Target, a Bacillus XkdW family protein: MIIYDAIMYKYPNAIPNQDFEIRAENGNVYISKWNLSESAPSQEELELWWEESQQYPAYIDEDPLKTLGEQLSQERIARKKIERANQTMENELAALKLELFHLKGGQEK

Starting antibody Fv: VH: EVQLLESGGGLVQPGGSLRLSCAASGFTSDFPYEGWVRQAPGKGLEWVSSIHSYVNEIYYADSVKGRFTISRDNSKNTLYLQMNSLRAEDTAVYYCAKRPPYRRGKYRIYWGQGTLVTVSS VL: DIQMTQSPSSLSASVGDRVTITCRASQYIGRALNWYQQKPGKAPKLLIYSASFLQSGVPSRFSGSGSGTDFTLTISSLQPEDFATYYCQQYYSYLFTFGQGTKVEIK

This is the structural model for those sequences.
């Protein structure tokens, strides 16, 4: 039984490594972190969700255009995260330049 | 559409080394399950190694343990197979396979075209 | 490890024949079984997932059945393009083992 697939079946909007984390130790796979508002599932619940997911395949075949749109949306989100990180670094640099200017006592030329 | 492209195959002497790469082209998604499958001439499919990103687990077939190392570069969505101490029985076409995130009721798996590794004197 | 055993190793059949291939897992795998078709020089092509569900674009003459440990791939009326090697694969565990394959040849 694959725990990741069971969770994503039950909570299709969950974000791996943010809303939950899975770890494997000595061949034992378990949920190491659970950040959803719902209670963390028991092993029995995970097994039930897994078996349900295997009995209910695609309820509608994916349109190729819809799949491309989802991929583009994910790329746009990733680009915005990079843009935000860059803006944060630029703001930090500007703050450091101003702090350096004040430590120099405002001596300009 | 996702396409997988293997590279790095070729002719090598026994005891030699090769590194295989599998790059995803097109718009790429997260691949929680990635692995290498090989097929020796005239033989069946053999699962060689896999990475399971969300469980931090790496698996190897007994025939390659200690000689092969699977790894990935998350920033490039590229999967690698470092093959050391190569033997004649490692001669095969090597395929990469990747499964995108589970989508309710839908199973998807992508395969590359394969890259030939020949280990011969 | 979960071992997958296919039967038969090869078979000969004529166009129009009903072909049946079996796969047995060494332990319970529920419905976590794929069937692949492979033609010489090509990557494997997924036919059936979750034991019985046809992948998009696969002709309806292909069907799968079974759960637990015993599984069957059936081709109801063999066509010329169906001469290939067929593999089962389990995905119940994190080790995705294959059966040894069944070669379907023209009689």
């Amino acid at each position: 039984m694959i725990i990741y697939d069971a969770i994503m079946y039950k909570y299709p909007n969950a974000i791996p490594n943010q809303d939950f984390e899975i770890r494997a130790e000595n061949g034992n796979v378990y949920i190491s972190k659970w950040n959803l508002s719902e209670s963390a599932p028991s092993q029995e619940e995970l097994e039930l969700w897994w078996e349900e997911s295997q009995q209910y395949p695609a309820y509608i075949d994916e349109d190729p255009l819809k799949t491309l749109g989802e991929q583009l949306s994910q790329e746009r989100i990733a680009r915005k995260k990079i843009e935000r990180a860059n803006q944060t670094m630029e703001n930090e640099l500007a703050a450091l330049k101003l702090e350096l200017f004040h430590l120099k006592g405002g001596q300009e030329k | 559409e996702v396409q997988l492209l293997e590279s790095g195959g070729g002719l090598v002497q026994p005891g030699g080394s090769l590194r295989l790469s599998c790059a995803a082209s097109g718009f790429t998604s997260d691949f929680p399950y990635e692995g290498w499958v090989r097929q020796a001439p005239g033989k069946g499919l053999e699962w060689v190694s896999s990475i399971h990103s969300y469980v931090n687990e790496i698996y190897y077939a007994d025939s390659v343990k200690g000689r092969f190392t699977i790894s990935r570069d998350n920033s490039k969505n590229t999967l690698y197979l470092q093959m050391n101490s190569l033997r004649a029985e490692d001669t095969a076409v090597y395929y990469c396979a990747k499964r995108p995130p589970y989508r309710r009721g839908k199973y998807r798996i992508y395969w590359g075209q394969g890259t030939l590794v020949t280990v011969s004197s | 490890d979960i071992q997958m055993t296919q039967s038969p190793s090869s078979l000969s059949a004529s166009v129009g024949d009903r072909v049946t291939i079996t796969c047995r897992a060494s332990q319970y795998i529920g419905r976590a079984l794929n069937w692949y078709q492979q033609k010489p020089g090509k990557a494997p092509k997924l036919l059936i997932y979750s034991a019985s569900f046809l992948q998009s674009g696969v002709p309806s003459r292909f069907s799968g059945s079974g759960s637990g440990t015993d599984f069957t791939l059936t081709i109801s009326s063999l066509q010329p393009e169906d001469f290939a090697t067929y593999y089962c694969q389990q995905y119940y565990s994190y080790l995705f083992t294959f059966g040894q394959g069944t070669k379907v040849e023209i009689k």

The site combines helical residues, including Tyr4, Asp5, Tyr9 and a stretch from Trp50 to Ala58, with strand residues Ile22 to Ala24 and Val29, plus nearby loops. Binder residues carry H: (heavy) or L: (light) and are numbered sequentially along each chain; unprefixed residues are the target's. All structures and binding effects here are computed, and none has been tested experimentally.

## Trial 1: H:Gly105 and L:Phe53

Problem: The starting design has no reliable pose, so its contacts are unknown. Is a variant with H:p.Gly105Leu and L:p.Phe53Leu predicted to bind better?

Solution: No, it is predicted to be comparable. The pose remains uncertain, and the starting design stays the incumbent.

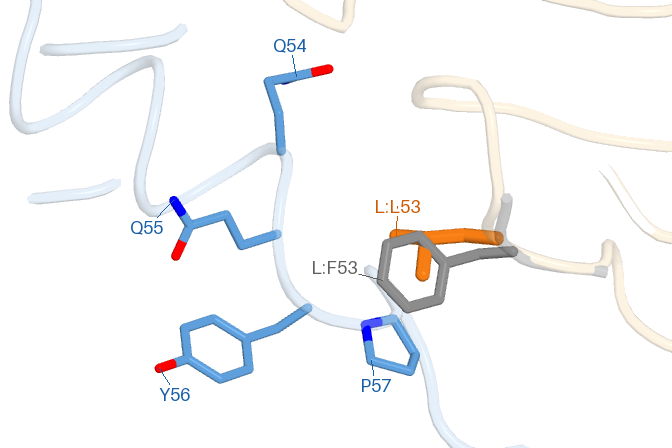
L:p.Phe53Leu near Gln54 to Pro57, with the old binder overlaid on the new pose (old side chain gray, new orange, target blue). Only one of the repeated predictions is pictured each time, with dashes for its possible hydrogen bonds; some don't hold up in repeat predictions, and the text doesn't count them.

## Trial 2: H:Ser53 and H:Tyr102

Problem: Neither residue has assignable contacts yet. Are H:p.Ser53Gln and H:p.Tyr102Pro tolerated without loss of predicted affinity?

Solution: Yes, predicted affinity even improves, and both are kept. H:Pro102 rests against Tyr4, Asp5 and Met8, while H:Gln53 finds no consistent partner. Proline may stiffen CDR-H3 into a suitable shape, but the two effects cannot be separated.

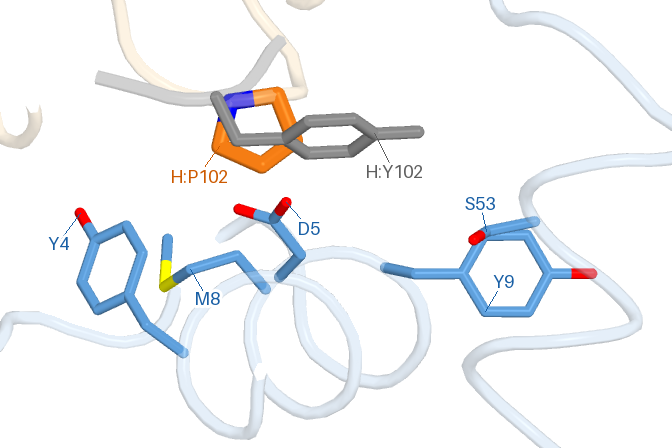
H:p.Tyr102Pro with Tyr4, Asp5, Met8, Tyr9 and Ser53.

## Trial 3: H:Gly105

Problem: This CDR-H3 glycine makes no lasting contact. Is H:p.Gly105Pro harmful or helpful to the complex?

Solution: Neither; it is modelled as roughly neutral and is not kept. The proline meets Ala58, but H:Phe27 leaves Gln71, perhaps offsetting the gain.

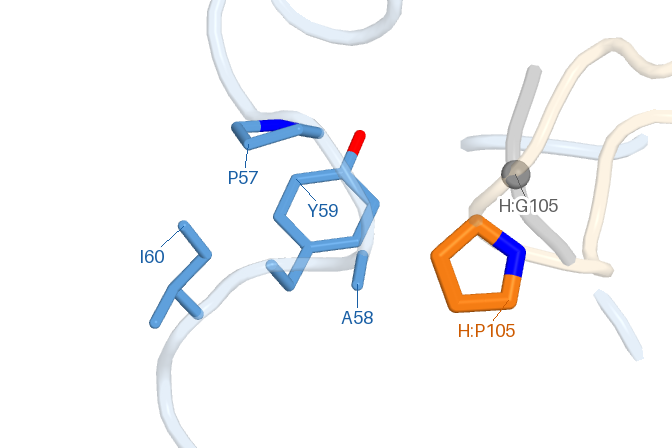
H:p.Gly105Pro beside Pro57 to Ile60.

## Trial 4: H:Val55 and L:Phe96

Problem: H:Val55 sits against Ile22, and L:Phe96 grazes Ile2. What's the likely effect of H:p.Val55Thr with L:p.Phe96Leu?

Solution: Likely no real change, so the incumbent stays. Threonine, shaped much like valine, still reaches Ile22. The leucine loses Ile2, and the H:Phe27–Gln71 and H:Pro102–Tyr4 contacts lapse, apparently at little cost.

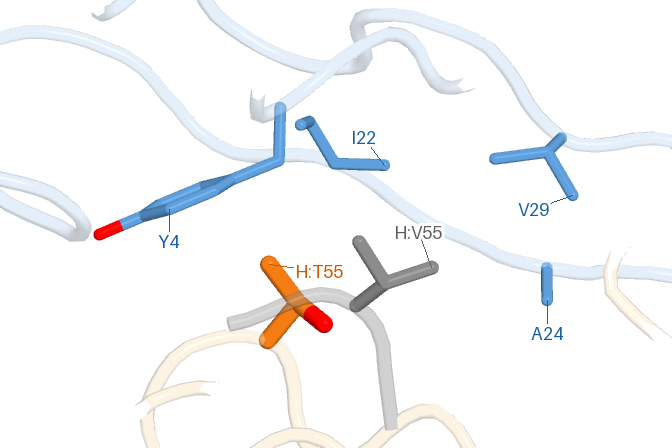
H:p.Val55Thr with Tyr4, Ile22, Ala24 and Val29.

## Trial 5: H:Asn56 and H:Arg103

Problem: H:Asn56 has no stable partner, and H:Arg103 only brushes Pro12. Do H:p.Asn56Lys and H:p.Arg103Asn give the better predicted binder?

Solution: No, the prediction is comparable, and neither is kept. The lysine stays unengaged and the asparagine settles against Pro12, probably too small a difference to matter.

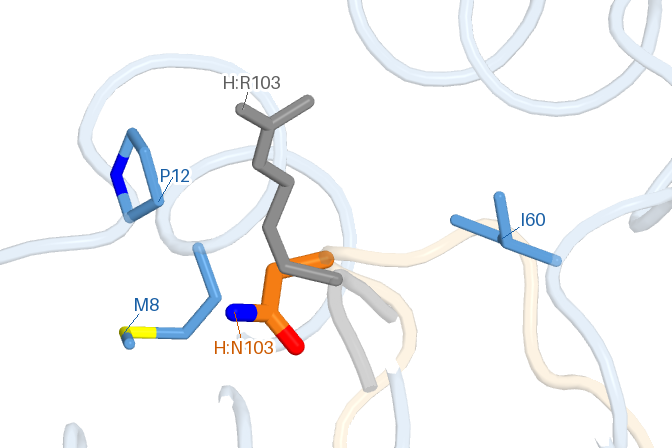
H:p.Arg103Asn with Met8, Pro12 and Ile60.

## Trial 6: H:Tyr54 and H:Gly105

Problem: H:Tyr54 lies against Tyr4 and Pro16, while H:Gly105 has no regular contact. Are H:p.Tyr54Ser and H:p.Gly105Leu tolerated?

Solution: No, predicted affinity is lost, and the pair is dropped. The model no longer finds a dependable pose. Serine cannot replace an aromatic ring's packing surface, a plausible cause, though the leucine may also contribute.

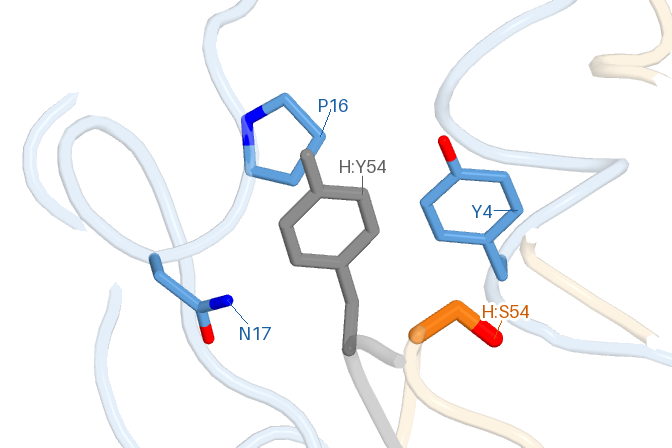
H:p.Tyr54Ser with Tyr4, Pro16 and Asn17.

## Trial 7: H:Lys106

Problem: This CDR-H3 lysine just skims Ala58. Does H:p.Lys106Gly harm or help the complex?

Solution: It is predicted to help, and joins the incumbent. Glycine still skims Ala58, but the pose shifts: H:Arg103 now lies against Tyr9 and hydrogen-bonds to its backbone. H:Pro102 leaves Tyr4, and L:Tyr92 loses a backbone hydrogen bond with Met1. Glycine's flexibility may let the loop seat itself better.

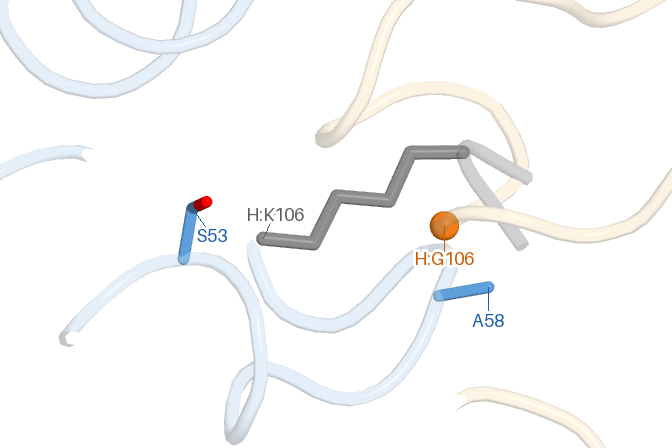
H:p.Lys106Gly with Ser53 and Ala58.

## Trial 8: H:Ser29

Problem: This CDR-H1 serine has no consistent target contact. What is H:p.Ser29Leu likely to do?

Solution: Likely very little, and it is not kept. Leucine is equally unengaged. Elsewhere, gains in packing at Tyr9 and Gln54 may balance losses at Asp61 and Glu51.

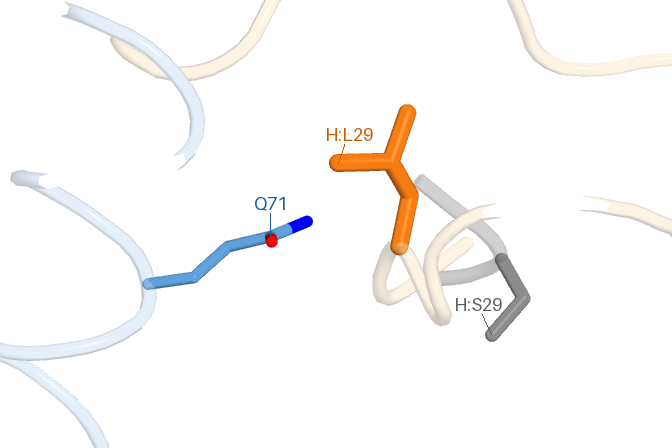
H:p.Ser29Leu with Gln71.

## Trial 9: H:Arg104

Problem: This CDR-H3 arginine holds no steady contact. Is the H:p.Arg104Gly variant predicted to be the better binder?

Solution: No, it is predicted to be worse, so the incumbent stands. Glycine grazes Tyr59 and the pose moves. Contacts form with Pro57 and Met1, but H:Tyr107 leaves Asp5 and H:Arg103 leaves Asp61. Three consecutive glycines may make the loop too floppy.

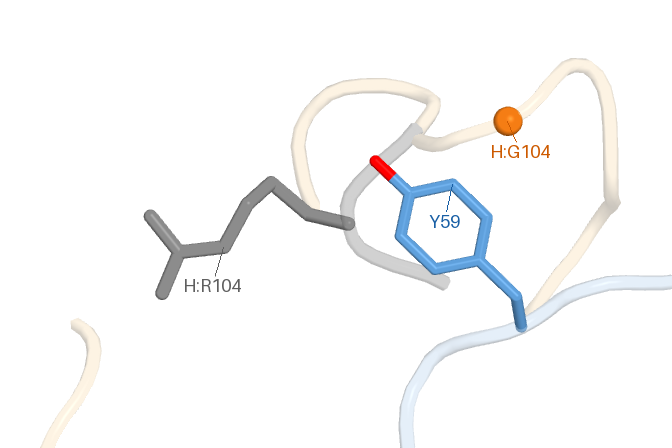
H:p.Arg104Gly near Tyr59, with the old binder overlaid on the new pose.

## Trial 10: H:Arg104 again

Problem: Is H:p.Arg104Glu, which reverses this unengaged residue's charge, tolerated?

Solution: Yes, with predicted affinity about unchanged, and the incumbent stays. Glutamate lightly touches Glu70, Gln74 and Ile77. H:Arg108 gains a salt bridge to Asp61, while H:Arg103 leaves Asp61 and L:Arg31 leaves Gln54. Having a side chain here seems to matter more than its charge.

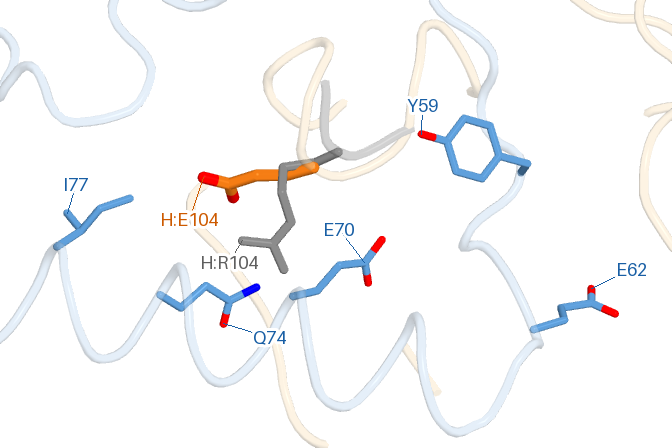
H:p.Arg104Glu with Tyr59, Glu62, Glu70, Gln74 and Ile77.

## Trial 11: L:Tyr91

Problem: This CDR-L3 tyrosine hydrogen-bonds to Gln54. Is L:p.Tyr91Gly harmful or helpful?

Solution: Helpful, by prediction, and it is carried forward. The hydrogen bond goes, as does H:Arg103's contact with Asp61. Glycine grazes Ile2, and both H:Tyr33 and L:Phe96 now close against that residue. Removing the ring probably makes room for hydrophobic packing worth more than the bond.

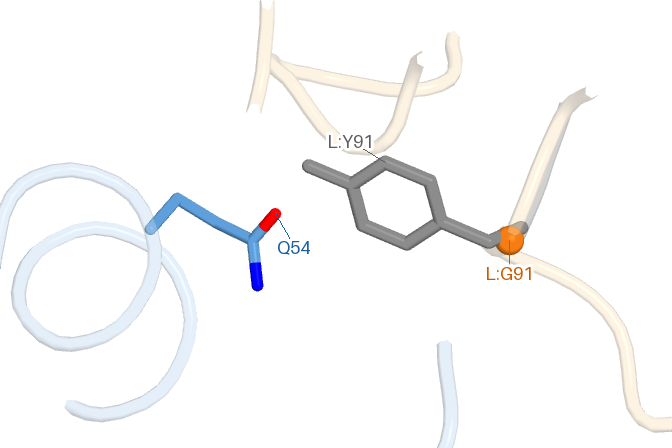
L:p.Tyr91Gly with Gln54.

## Trial 12: H:Val55 and H:Arg104

Problem: H:Val55 now only brushes Ile22 and Ala24, and H:Arg104 brushes Ala58 and Tyr59. What's the likely effect of H:p.Val55Leu with H:p.Arg104Glu?

Solution: Likely a gain in binding, and both are kept. Leucine spans Ile22, Arg23, Ala24 and Val29, while glutamate has no lasting contact. The glutamate alone was neutral on an earlier incumbent, which suggests that leucine's longer reach across this largely nonpolar patch is responsible.

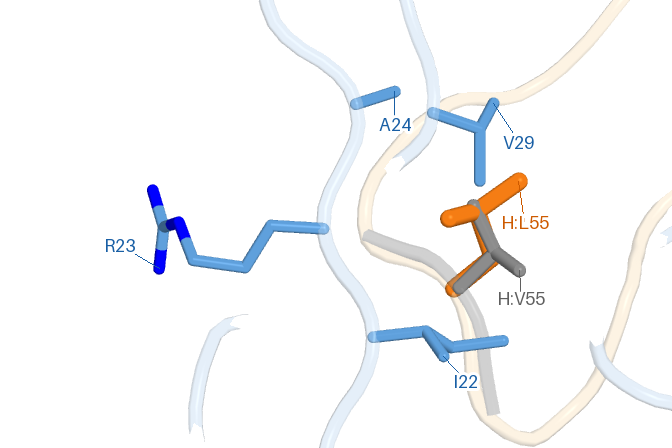
H:p.Val55Leu with Ile22 to Ala24 and Val29, the old binder overlaid on the new pose.

## Trial 13: H:Arg103

Problem: This arginine hydrogen-bonds to the Tyr9 backbone and lies against Tyr9, Pro12 and Tyr56. Is H:p.Arg103Gly predicted to bind better?

Solution: No, it is predicted to bind worse and is dropped. The pose shifts, and glycine merely skims Ala58 and Glu70, although H:Pro102 gains Met8. The lost side-chain contacts probably explain the decline. Asparagine was tolerated in trial 5, but it retained Pro12, and the Tyr9 bond had not yet formed.

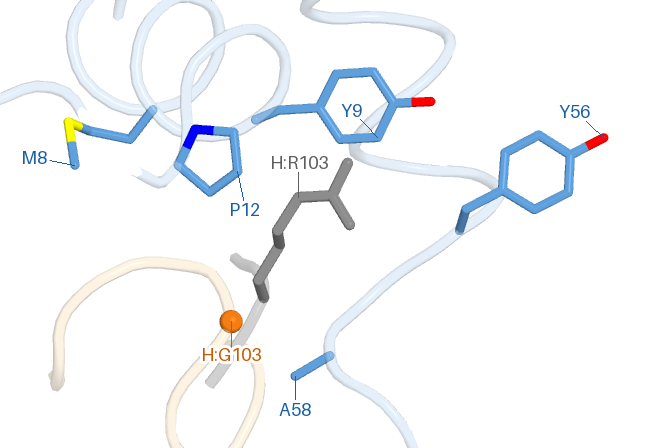
H:p.Arg103Gly with Met8, Tyr9, Pro12, Tyr56 and Ala58.

## Trial 14: H:Arg99

Problem: This CDR-H3 arginine forms a salt bridge with Asp5. Is H:p.Arg99Pro tolerated?

Solution: No, predicted affinity falls sharply, and the incumbent stays. Proline makes no stable contact, the pose moves, and H:Tyr107 stops packing against Asp5 and Ser53. New H:Tyr33–Asp5 and L:Tyr28–Glu51 contacts do not compensate. Proline removes the charge pairing and may also distort the loop's base.

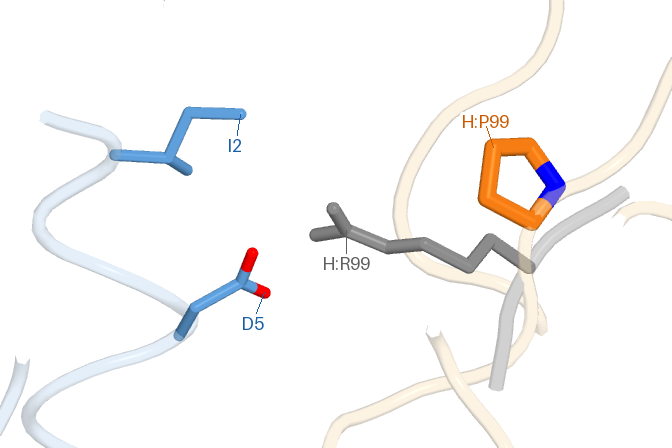
H:p.Arg99Pro with Ile2 and Asp5.

## Trial 15: H:Pro32 and H:Tyr54

Problem: Both residues press against Tyr4, and H:Tyr54 also meets Pro16. Are H:p.Pro32Leu and H:p.Tyr54Val together harmful or helpful?

Solution: They are predicted to be very harmful, and neither is kept. Valine retains both partners, but the leucine misses Tyr4. The pose shifts, and H:Leu55 loses Arg23, Ala24 and Val29. The original pair may position CDR-H2, and either substitution could be responsible.

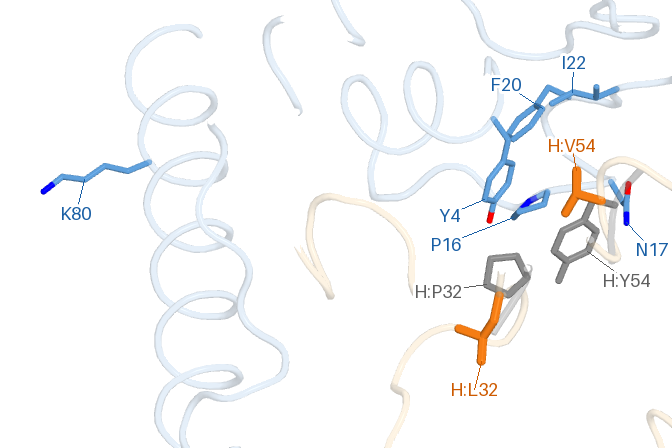
H:p.Pro32Leu and H:p.Tyr54Val with Tyr4, Pro16, Asn17, Phe20, Ile22 and Lys80.

## What the target wants

The best design comes from trial 12 and carries H:p.Ser53Gln, H:p.Val55Leu, H:p.Tyr102Pro, H:p.Arg104Glu, H:p.Lys106Gly and L:p.Tyr91Gly. Its modelled interface is confident, and it is predicted to bind far better than the start.

Final sequence: VH: EVQLLESGGGLVQPGGSLRLSCAASGFTSDFPYEGWVRQAPGKGLEWVSSIHQYLNEIYYADSVKGRFTISRDNSKNTLYLQMNSLRAEDTAVYYCAKRPPPREGGYRIYWGQGTLVTVSS VL: DIQMTQSPSSLSASVGDRVTITCRASQYIGRALNWYQQKPGKAPKLLIYSASFLQSGVPSRFSGSGSGTDFTLTISSLQPEDFATYYCQQGYSYLFTFGQGTKVEIK

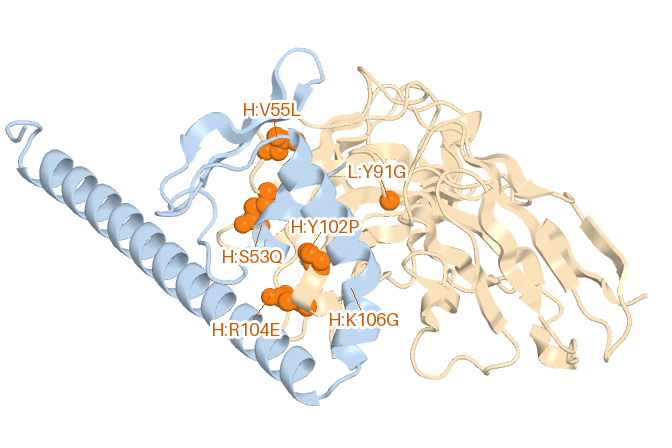
The final complex, with the target pale blue, the binder pale orange and side chains that differ from the start as orange spheres.

The predictions favor a positive charge at H:99 facing Asp5, and a long side chain at H:103 that can hydrogen-bond to Tyr9's backbone. They also favor leucine at H:55 across the strand patch, and rings around the target's first helix: H:Pro32, H:Tyr54 and H:Pro102. H:Tyr107 hydrogen-bonds to Ser53 and Gln54, while L:Tyr92 and L:Tyr94 grip the target's N-terminus, though these three were never varied.

Glycine is favored at H:106 and at L:91, where it seems to let aromatic residues gather around Ile2. The predictions argue against glycine at H:103 or H:104, proline at H:99, and, less certainly because those substitutions came in pairs, shrinking H:Tyr54 or replacing H:Pro32.